User: This nanobody is designed against an ABM domain-containing protein from the Terrabacteria group.

Target: MITVVETWFLKAGLETQALKIMQEMDEIVGPGGHSDPGWIAHGRFLQSEEDPARVVMMYPWESRESHERITEAEEPLLRQFCVDYCAQPRVIEYFTELPVEVEHDH

Starting design: EVQLVESGGGLVQPGGSLRLSCAASGFTFKSYHMSWVRQAPGKGLEWIGRISKAGATLYNPSLESLVTISRDNSKNTLYLQMNSLRAEDTATYYCARNTPYYSGDDRLLGLDVWGQGTTVTVSS

Backbone model:
């Protein structure tokens, strides 16, 4: 299991529409992702307060290899979305979770 | 029958505002992106903007400060709000449905169903 972090870069002037734009993205690729064998759980969508054009998605995936395969399959589906809304291509990064034991358990 | 019917056009003074409506029938309105287009007398078609089925909007940069597109899926209705109208905004205004099968840069080629248009005249 790995953690996937995607950074999306909205065009100038679209920042206040980030929720609607990312909802449209999910309608395009969400069903395929949810049904993929590598899918583990829904993620979070986060808009940067310092740079509202940046939207970050964070979610677990079974492996880097399975995520790279579905990402390649998604690219044709997202071409028009990227033309319409994105200032540059998304950045995808893979992380290993550090199981840090914190002092206060919730 | 798939149908789009515009209304709300008419005569308005310079500096005025107007809200156009487009009533949709014969298809699942909430499942389609929708567009507004205008044509001034003796001119070509000019794409105004588009609203996605999720409500995200894109505008022609030259018109962005003058117009607001909205939709009410419960009423199967698309709206165009126009403010600070000028004589050059005199045109026939068309509602159009975006086909889900078009992918490309031409905003007009992706429009598969058109209304008959409503005429806006901006004059003193």
């Amino acid at each position: 299991m790995i953690t996937v972090v995607e950074t999306w870069f909205l065009k100038a002037g679209l920042e206040t529409q980030a929720l609607k734009i990312m909802q449209e993205m999910d309608e395009i690729v969400g069903p395929g992702g949810h049904s993929d064998p590598g899918w583990i759980a829904h993620g979070r969508f986060l808009q940067s307060e310092e740079d509202p054009a940046r939207v970050v998605m964070m979610y677990p995936w079974e492996s880097r290899e399975s995520h790279e395969r579905i990402t390649e399959a998604e690219e044709p589906l997202l071409r028009q979305f990227c033309v319409d809304y994105c200032a540059q291509p998304r950045v995808i990064e893979y992380f290993t979770e550090l199981p840090v034991e914190v002092e206060h358990d919730h | 029958e798939v149908q789009l019917v515009e209304s709300g056009g008419g005569l308005v003074q310079p500096g005025g505002s107007l809200r156009l409506s487009c009533a949709a029938s014969g298809f699942t309105f909430k499942s389609y992106h929708m567009s507004w287009v205008r044509q001034a007398p003796g001119k070509g078609l000019e794409w105004i903007g588009r609203i996605s089925k999720a409500g995200a909007t894109l505008y022609n940069p030259s018109l962005e400060s003058l117009v607001t597109i909205s939709r009410d899926n419960s009423k199967n209705t698309l709206y165009l709000q126009m403010n600070s109208l000028r004589a050059e905004d005199t045109a026939t205004y068309y509602c159009a449905r975006n086909t889900p099968y078009y992918s490309g840069d031409d905003r007009l080629l992706g429009l598969d169903v058109w209304g008959q248009g409503t005429t806006v005249t901006v004059s003193s």

How does it sit on the target?

Expert: It uses CDR2 and CDR3 to cover a mostly helical patch. In CDR2, R50 forms a salt bridge with target D84 and a hydrogen bond to target Y85, while S52 and T57 hydrogen-bond to target E24 and Q17, respectively. Binder A56 rests against target Y85, and binder L58 against target L14, D84 and Y85. In CDR3, G104 makes a backbone hydrogen bond to target Q80, and R107 pairs with target D84.

Numbering runs sequentially along each chain, without an antibody scheme. All structures and effects here are computed, and none has been confirmed by experiment.

User: Is the binder replacement R50->N neutral as far as binding goes?

Expert: No, it is predicted to be highly detrimental compared with the start, which remains the current lead. Arginine reaches target D84 and Y85, whereas the asparagine design cannot be placed reliably. A short, neutral amide probably lacks both the reach and the charge for this site.

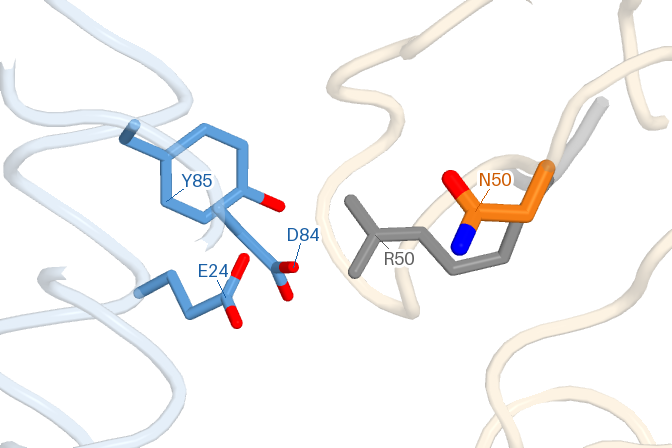
Binder R50->N near target E24, D84 and Y85, with the old side chain gray, the new one orange and target residues blue. Here and below, any dashes link polar atoms that lie close in one sampled model; the text follows the consensus of the predictions, so the two can differ.

User: Briefly: L58->K and binding?

Expert: It severely impairs predicted binding. Leucine lies against target L14, D84 and Y85, and with lysine no dependable arrangement emerges. Despite the nearby acid, a charge may be costly on this partly hydrophobic surface.

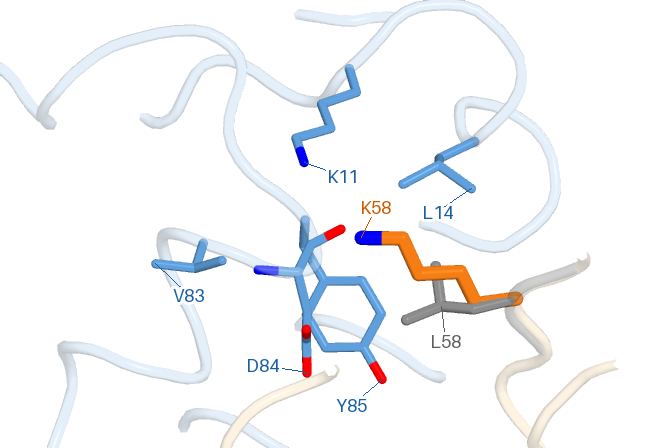
Binder L58->K, laid onto the earlier design's pose, with target K11, L14, V83, D84 and Y85.

User: Imagine a design differing from the current lead only by A56->L. How would its affinity compare?

Expert: Lower affinity is expected. Alanine touches target Y85, but the leucine design's position is uncertain. The longer side chain may be hard to accommodate.

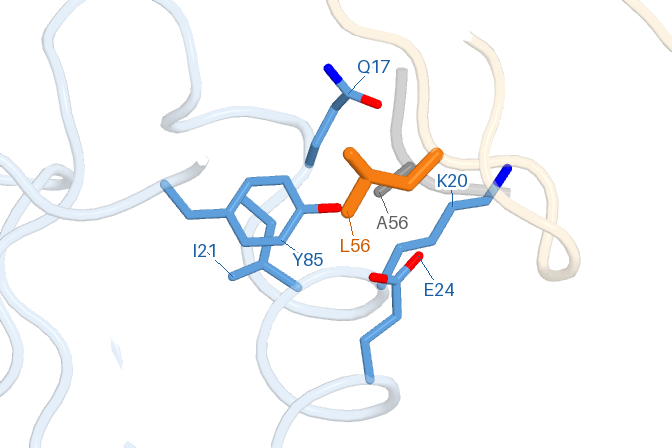
Binder A56->L with target Q17, K20, I21, E24 and Y85.

User: Were the binder to carry D105->S, how would it fare?

Expert: Likely far worse than the current lead, according to the prediction. This CDR3 aspartate only grazes target V83, yet the serine design has no reliable placement. That faint contact does not explain the loss.

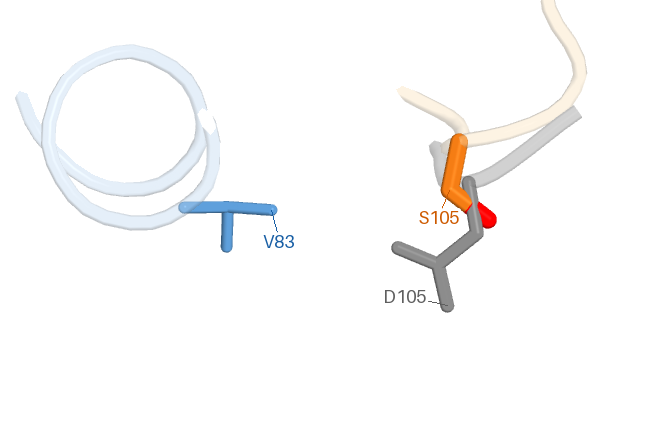
Binder D105->S beside target V83.

User: Is A56->P a neutral change for binding?

Expert: No, it is modelled as detrimental. Alanine's contact with target Y85 gives way to an uncertain complex. Proline restricts the backbone and removes its amide hydrogen, which might distort CDR2.

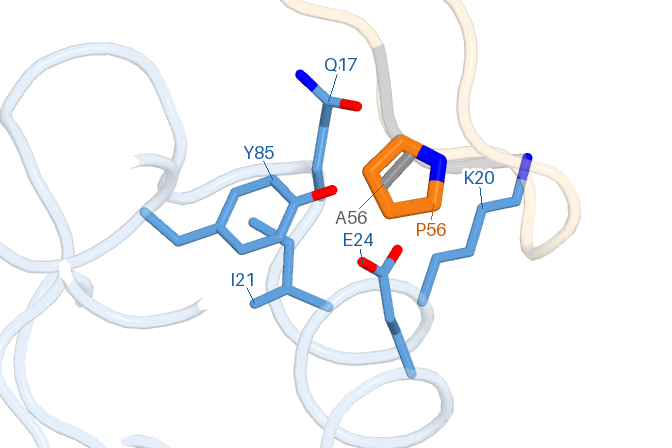
Binder A56->P with target Q17, K20, I21, E24 and Y85.

User: In short, what does L58->V do to binding?

Expert: It greatly impairs it in the prediction, leaving no trustworthy pose. Valine is still hydrophobic but shorter, so it may not span target L14, D84 and Y85 as leucine does. Together with the lysine result, this suggests that both shape and nonpolar character matter.

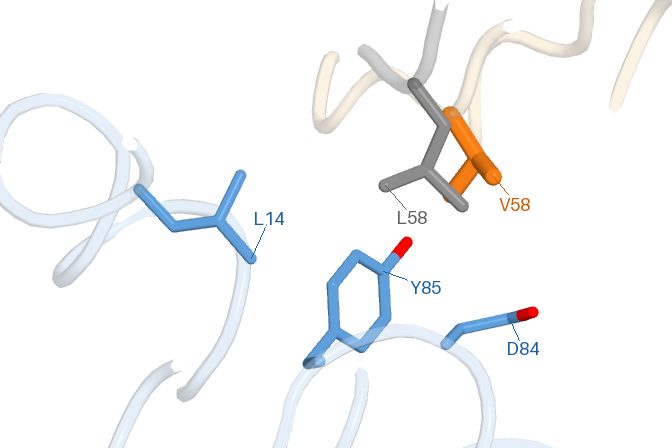
Binder L58->V with target L14, D84 and Y85.

User: Suppose the only difference from the current lead is S52->N. How does affinity compare?

Expert: Predicted affinity is much lower. Serine hydrogen-bonds to target E24, while the asparagine design finds no convincing fit. An amide can also donate hydrogen bonds, so the trouble may be its size or geometry.

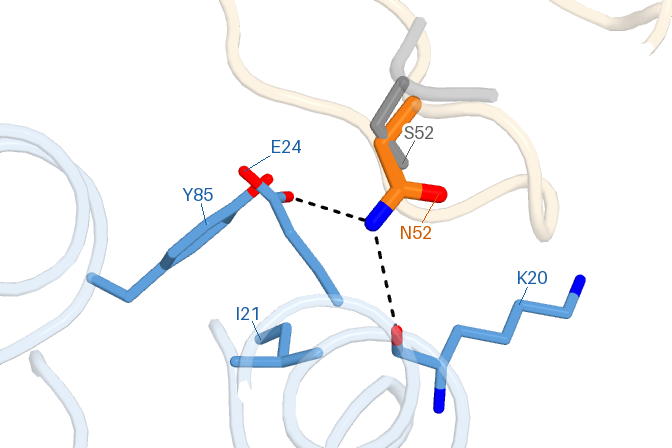
Binder S52->N with target K20, I21, E24 and Y85.

User: How would a design carrying A54->L fare?

Expert: It is expected to be on par with the current lead, so alanine stays. This CDR2 alanine just brushes target K20 and E24, whereas leucine lies against target Q23, E24 and E27. Meanwhile, binder G104 loses its backbone hydrogen bond to target Q80, possibly offsetting the added contact.

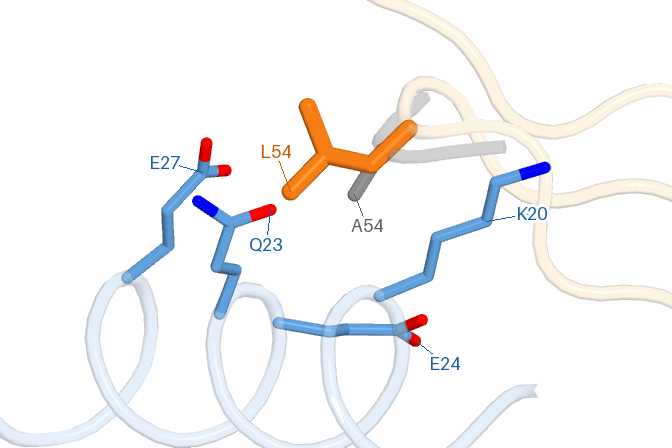
Binder A54->L with target K20, Q23, E24 and E27.

User: Is A56->V neutral as far as binding goes?

Expert: No, it is predicted to be beneficial, and this design becomes the current lead. Valine keeps alanine's contact with target Y85 and adds target K20 and I21. Its compact branch seems to fill a small hydrophobic recess without leucine's length or proline's backbone constraint.

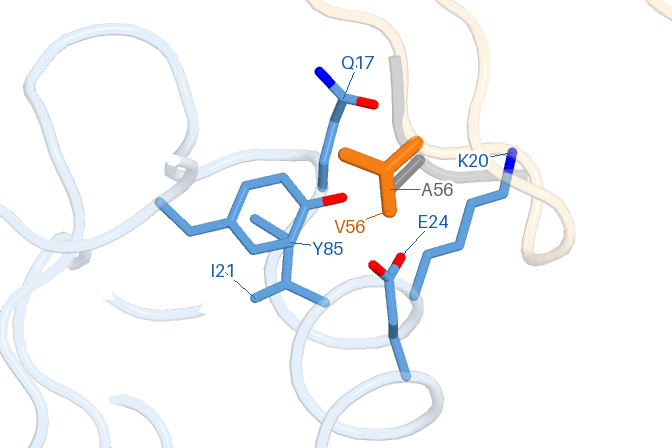
Binder A56->V with target Q17, K20, I21, E24 and Y85.

User: Briefly: T57->N and binding?

Expert: No appreciable effect is computed, and the current lead keeps threonine. The side-chain hydrogen bond to target Q17 disappears, but the backbone one persists, suggesting that the hydroxyl adds little.

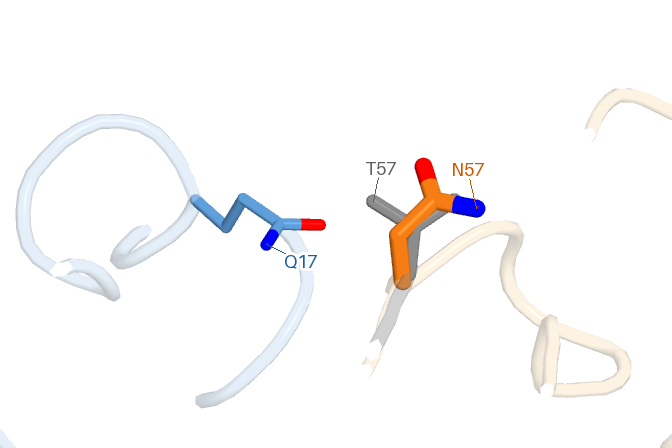
Binder T57->N beside target Q17.

User: Imagine the current lead with just G55->M. How would its affinity compare?

Expert: Higher affinity is predicted, so M55 joins V56 in the current lead. Glycine scarcely meets target Q17 and K20. Methionine settles against that lysine, plausibly along its hydrocarbon stem, and neighbouring binder A54 now rests on target E24. Either contact could contribute.

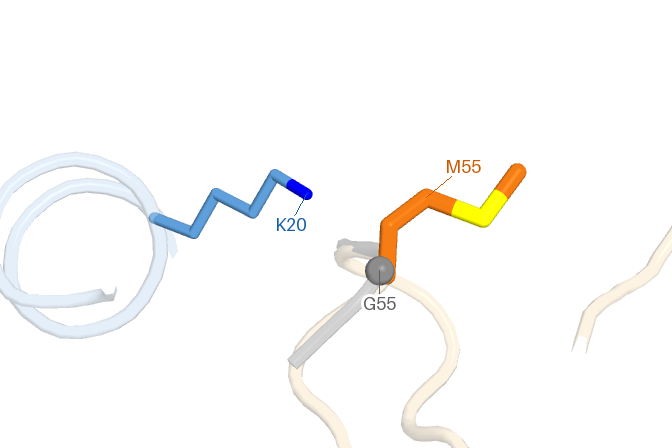
Binder G55->M beside target K20.

User: Were the binder to carry G104->S, how would it do against the current lead?

Expert: Likely worse, as modelled. Both residues make the backbone hydrogen bond to target Q80, so the contacts leave the drop unexplained. CDR3 may prefer a conformation that glycine adopts more easily.

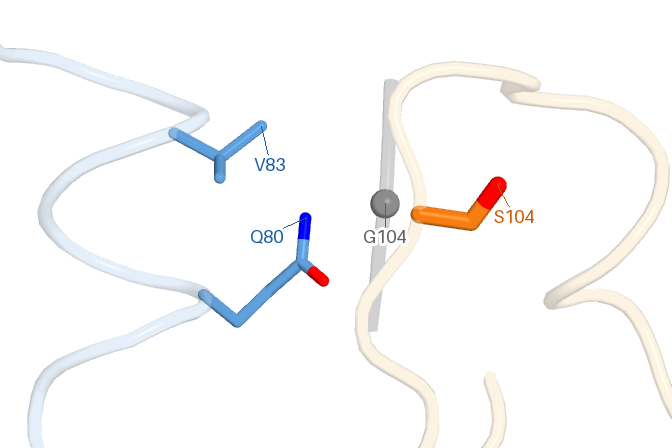
Binder G104->S with target Q80 and V83.

User: Is S103->Q a neutral replacement?

Expert: No, it benefits predicted binding and is carried into the current lead. This CDR3 serine skims target R79 and Q80, and glutamine extends that light contact to target P76. Elsewhere, binder R50 loses its packing against target Y85, though their hydrogen bond remains, and binder L58 loses its packing against target D84. These changes offer no clear reason for the gain.

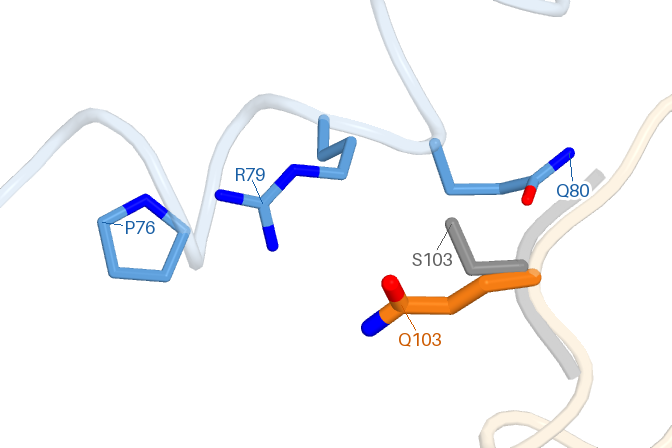
Binder S103->Q with target P76, R79 and Q80.

User: V56->Y and binding?

Expert: It sharply impairs computed binding. Valine nestles among target K20, I21 and Y85, whereas the tyrosine design cannot be positioned with confidence. The ring is probably too large, consistent with the earlier leucine result here.

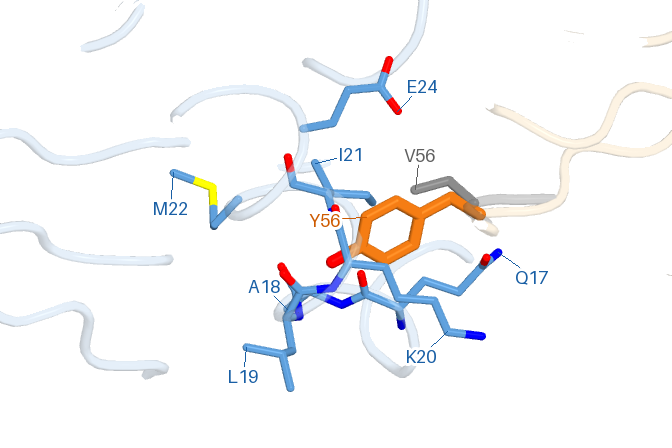
Binder V56->Y, laid onto the earlier design's pose, with target residues including Q17, K20, I21 and E24.

User: Picture the current lead altered only by V56->A. Where would its affinity stand?

Expert: Far lower, by prediction. Alanine keeps target Y85 but gives up target K20 and I21, and renewed contact between binder L58 and target D84 does not compensate. This supports the idea that valine's extra methyl groups fill useful space.

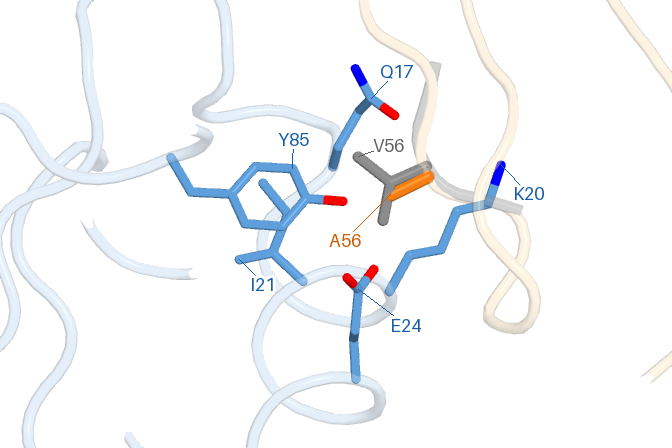
Binder V56->A with target Q17, K20, I21, E24 and Y85.

User: If the binder carried Q103->D, how would it fare?

Expert: It is expected to fare worse than the current lead. Where glutamine touches only lightly, aspartate presses against target R79, forms a salt bridge with it and makes a backbone hydrogen bond to target Q80. Binder L58 also regains target D84, and binder R107 is no longer close to the like charge of target K11. All of this looks favorable, so the contacts do not account for the result.

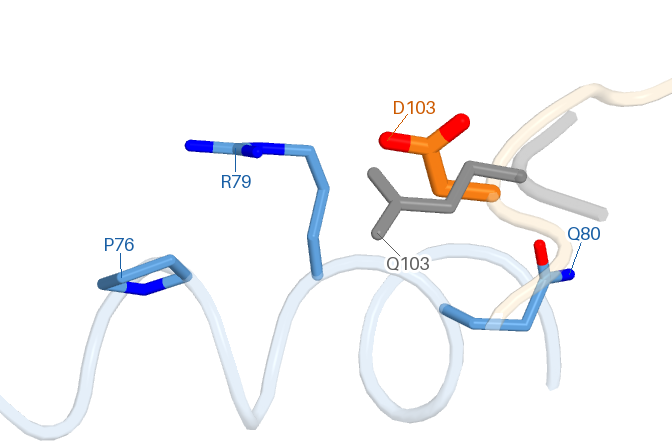
Binder Q103->D with target P76, R79 and Q80.

User: Is A54->R neutral for binding?

Expert: No, it is predicted to be detrimental. Alanine rests on target E24, while arginine stretches across target Q23, E24 and E27 and hydrogen-bonds to that glutamine. Binder R50 and L58 also regain packing against target Y85 and D84, respectively. The added contacts do not explain a loss, though arginine forms no salt bridge to help repay the cost of shedding water.

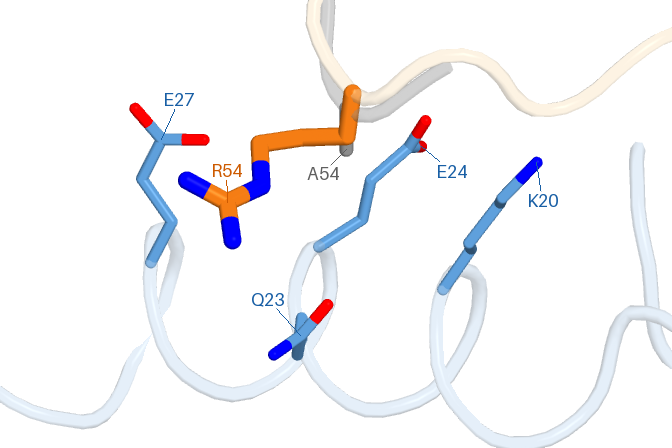
Binder A54->R with target K20, Q23, E24 and E27.

User: Briefly: A54->V and binding?

Expert: It impairs modelled binding. Valine contacts target E24 just as alanine does, so the cause is unclear. With leucine neutral in an earlier background and arginine worse in this one, extra bulk here appears to offer no net benefit.

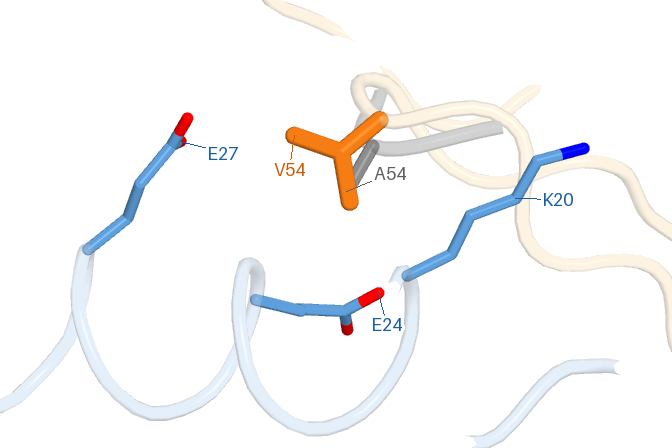
Binder A54->V with target K20, E24 and E27.

User: Which design ranks highest overall?

Expert: The one combining G55->M, A56->V and S103->Q. It is predicted to bind far better than the start, and its interface is modelled with confidence.

Its sequence is: EVQLVESGGGLVQPGGSLRLSCAASGFTFKSYHMSWVRQAPGKGLEWIGRISKAMVTLYNPSLESLVTISRDNSKNTLYLQMNSLRAEDTATYYCARNTPYYQGDDRLLGLDVWGQGTTVTVSS

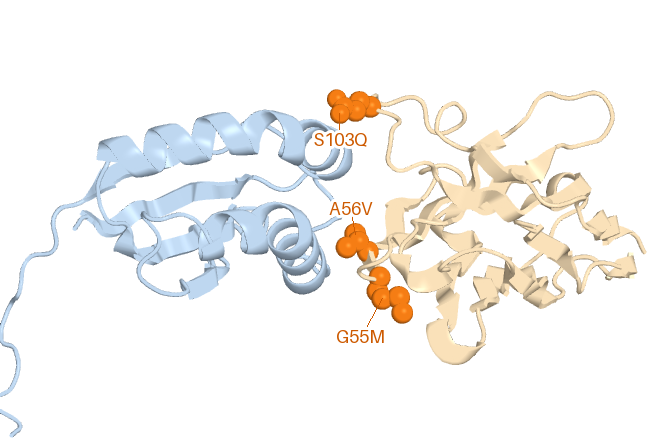
The whole final complex, with the target pale blue, the binder pale orange and side chains that differ from the start as orange spheres.

User: What does this target want from a binder?

Expert: The predictions favor a closely fitted CDR2 with polar anchors. On the binder, that means arginine at 50 for target D84 and Y85, a small hydroxyl at 52 for target E24, and leucine at 58 for target L14 and Y85. They also favor compact, branched valine at 56 against target K20, I21 and Y85, with flexible, nonpolar methionine at 55 along target K20. Alanine suffices at 54, and 57 accepts threonine or asparagine, both keeping the backbone bond to target Q17.

In CDR3, they favor glutamine at 103, glycine at 104 and aspartate at 105, although the contacts do not show why. Binder R107 keeps its salt bridge to target D84, but no replacement tests its importance.

The predictions argue against asparagine at binder positions 50 and 52, a shorter or positively charged residue at 58, and a smaller, bulkier or backbone-constraining one than valine at 56. They also caution against choosing a side chain just for its added contacts: arginine at 54 and aspartate at 103 both engage the target more, yet both lower the expected affinity.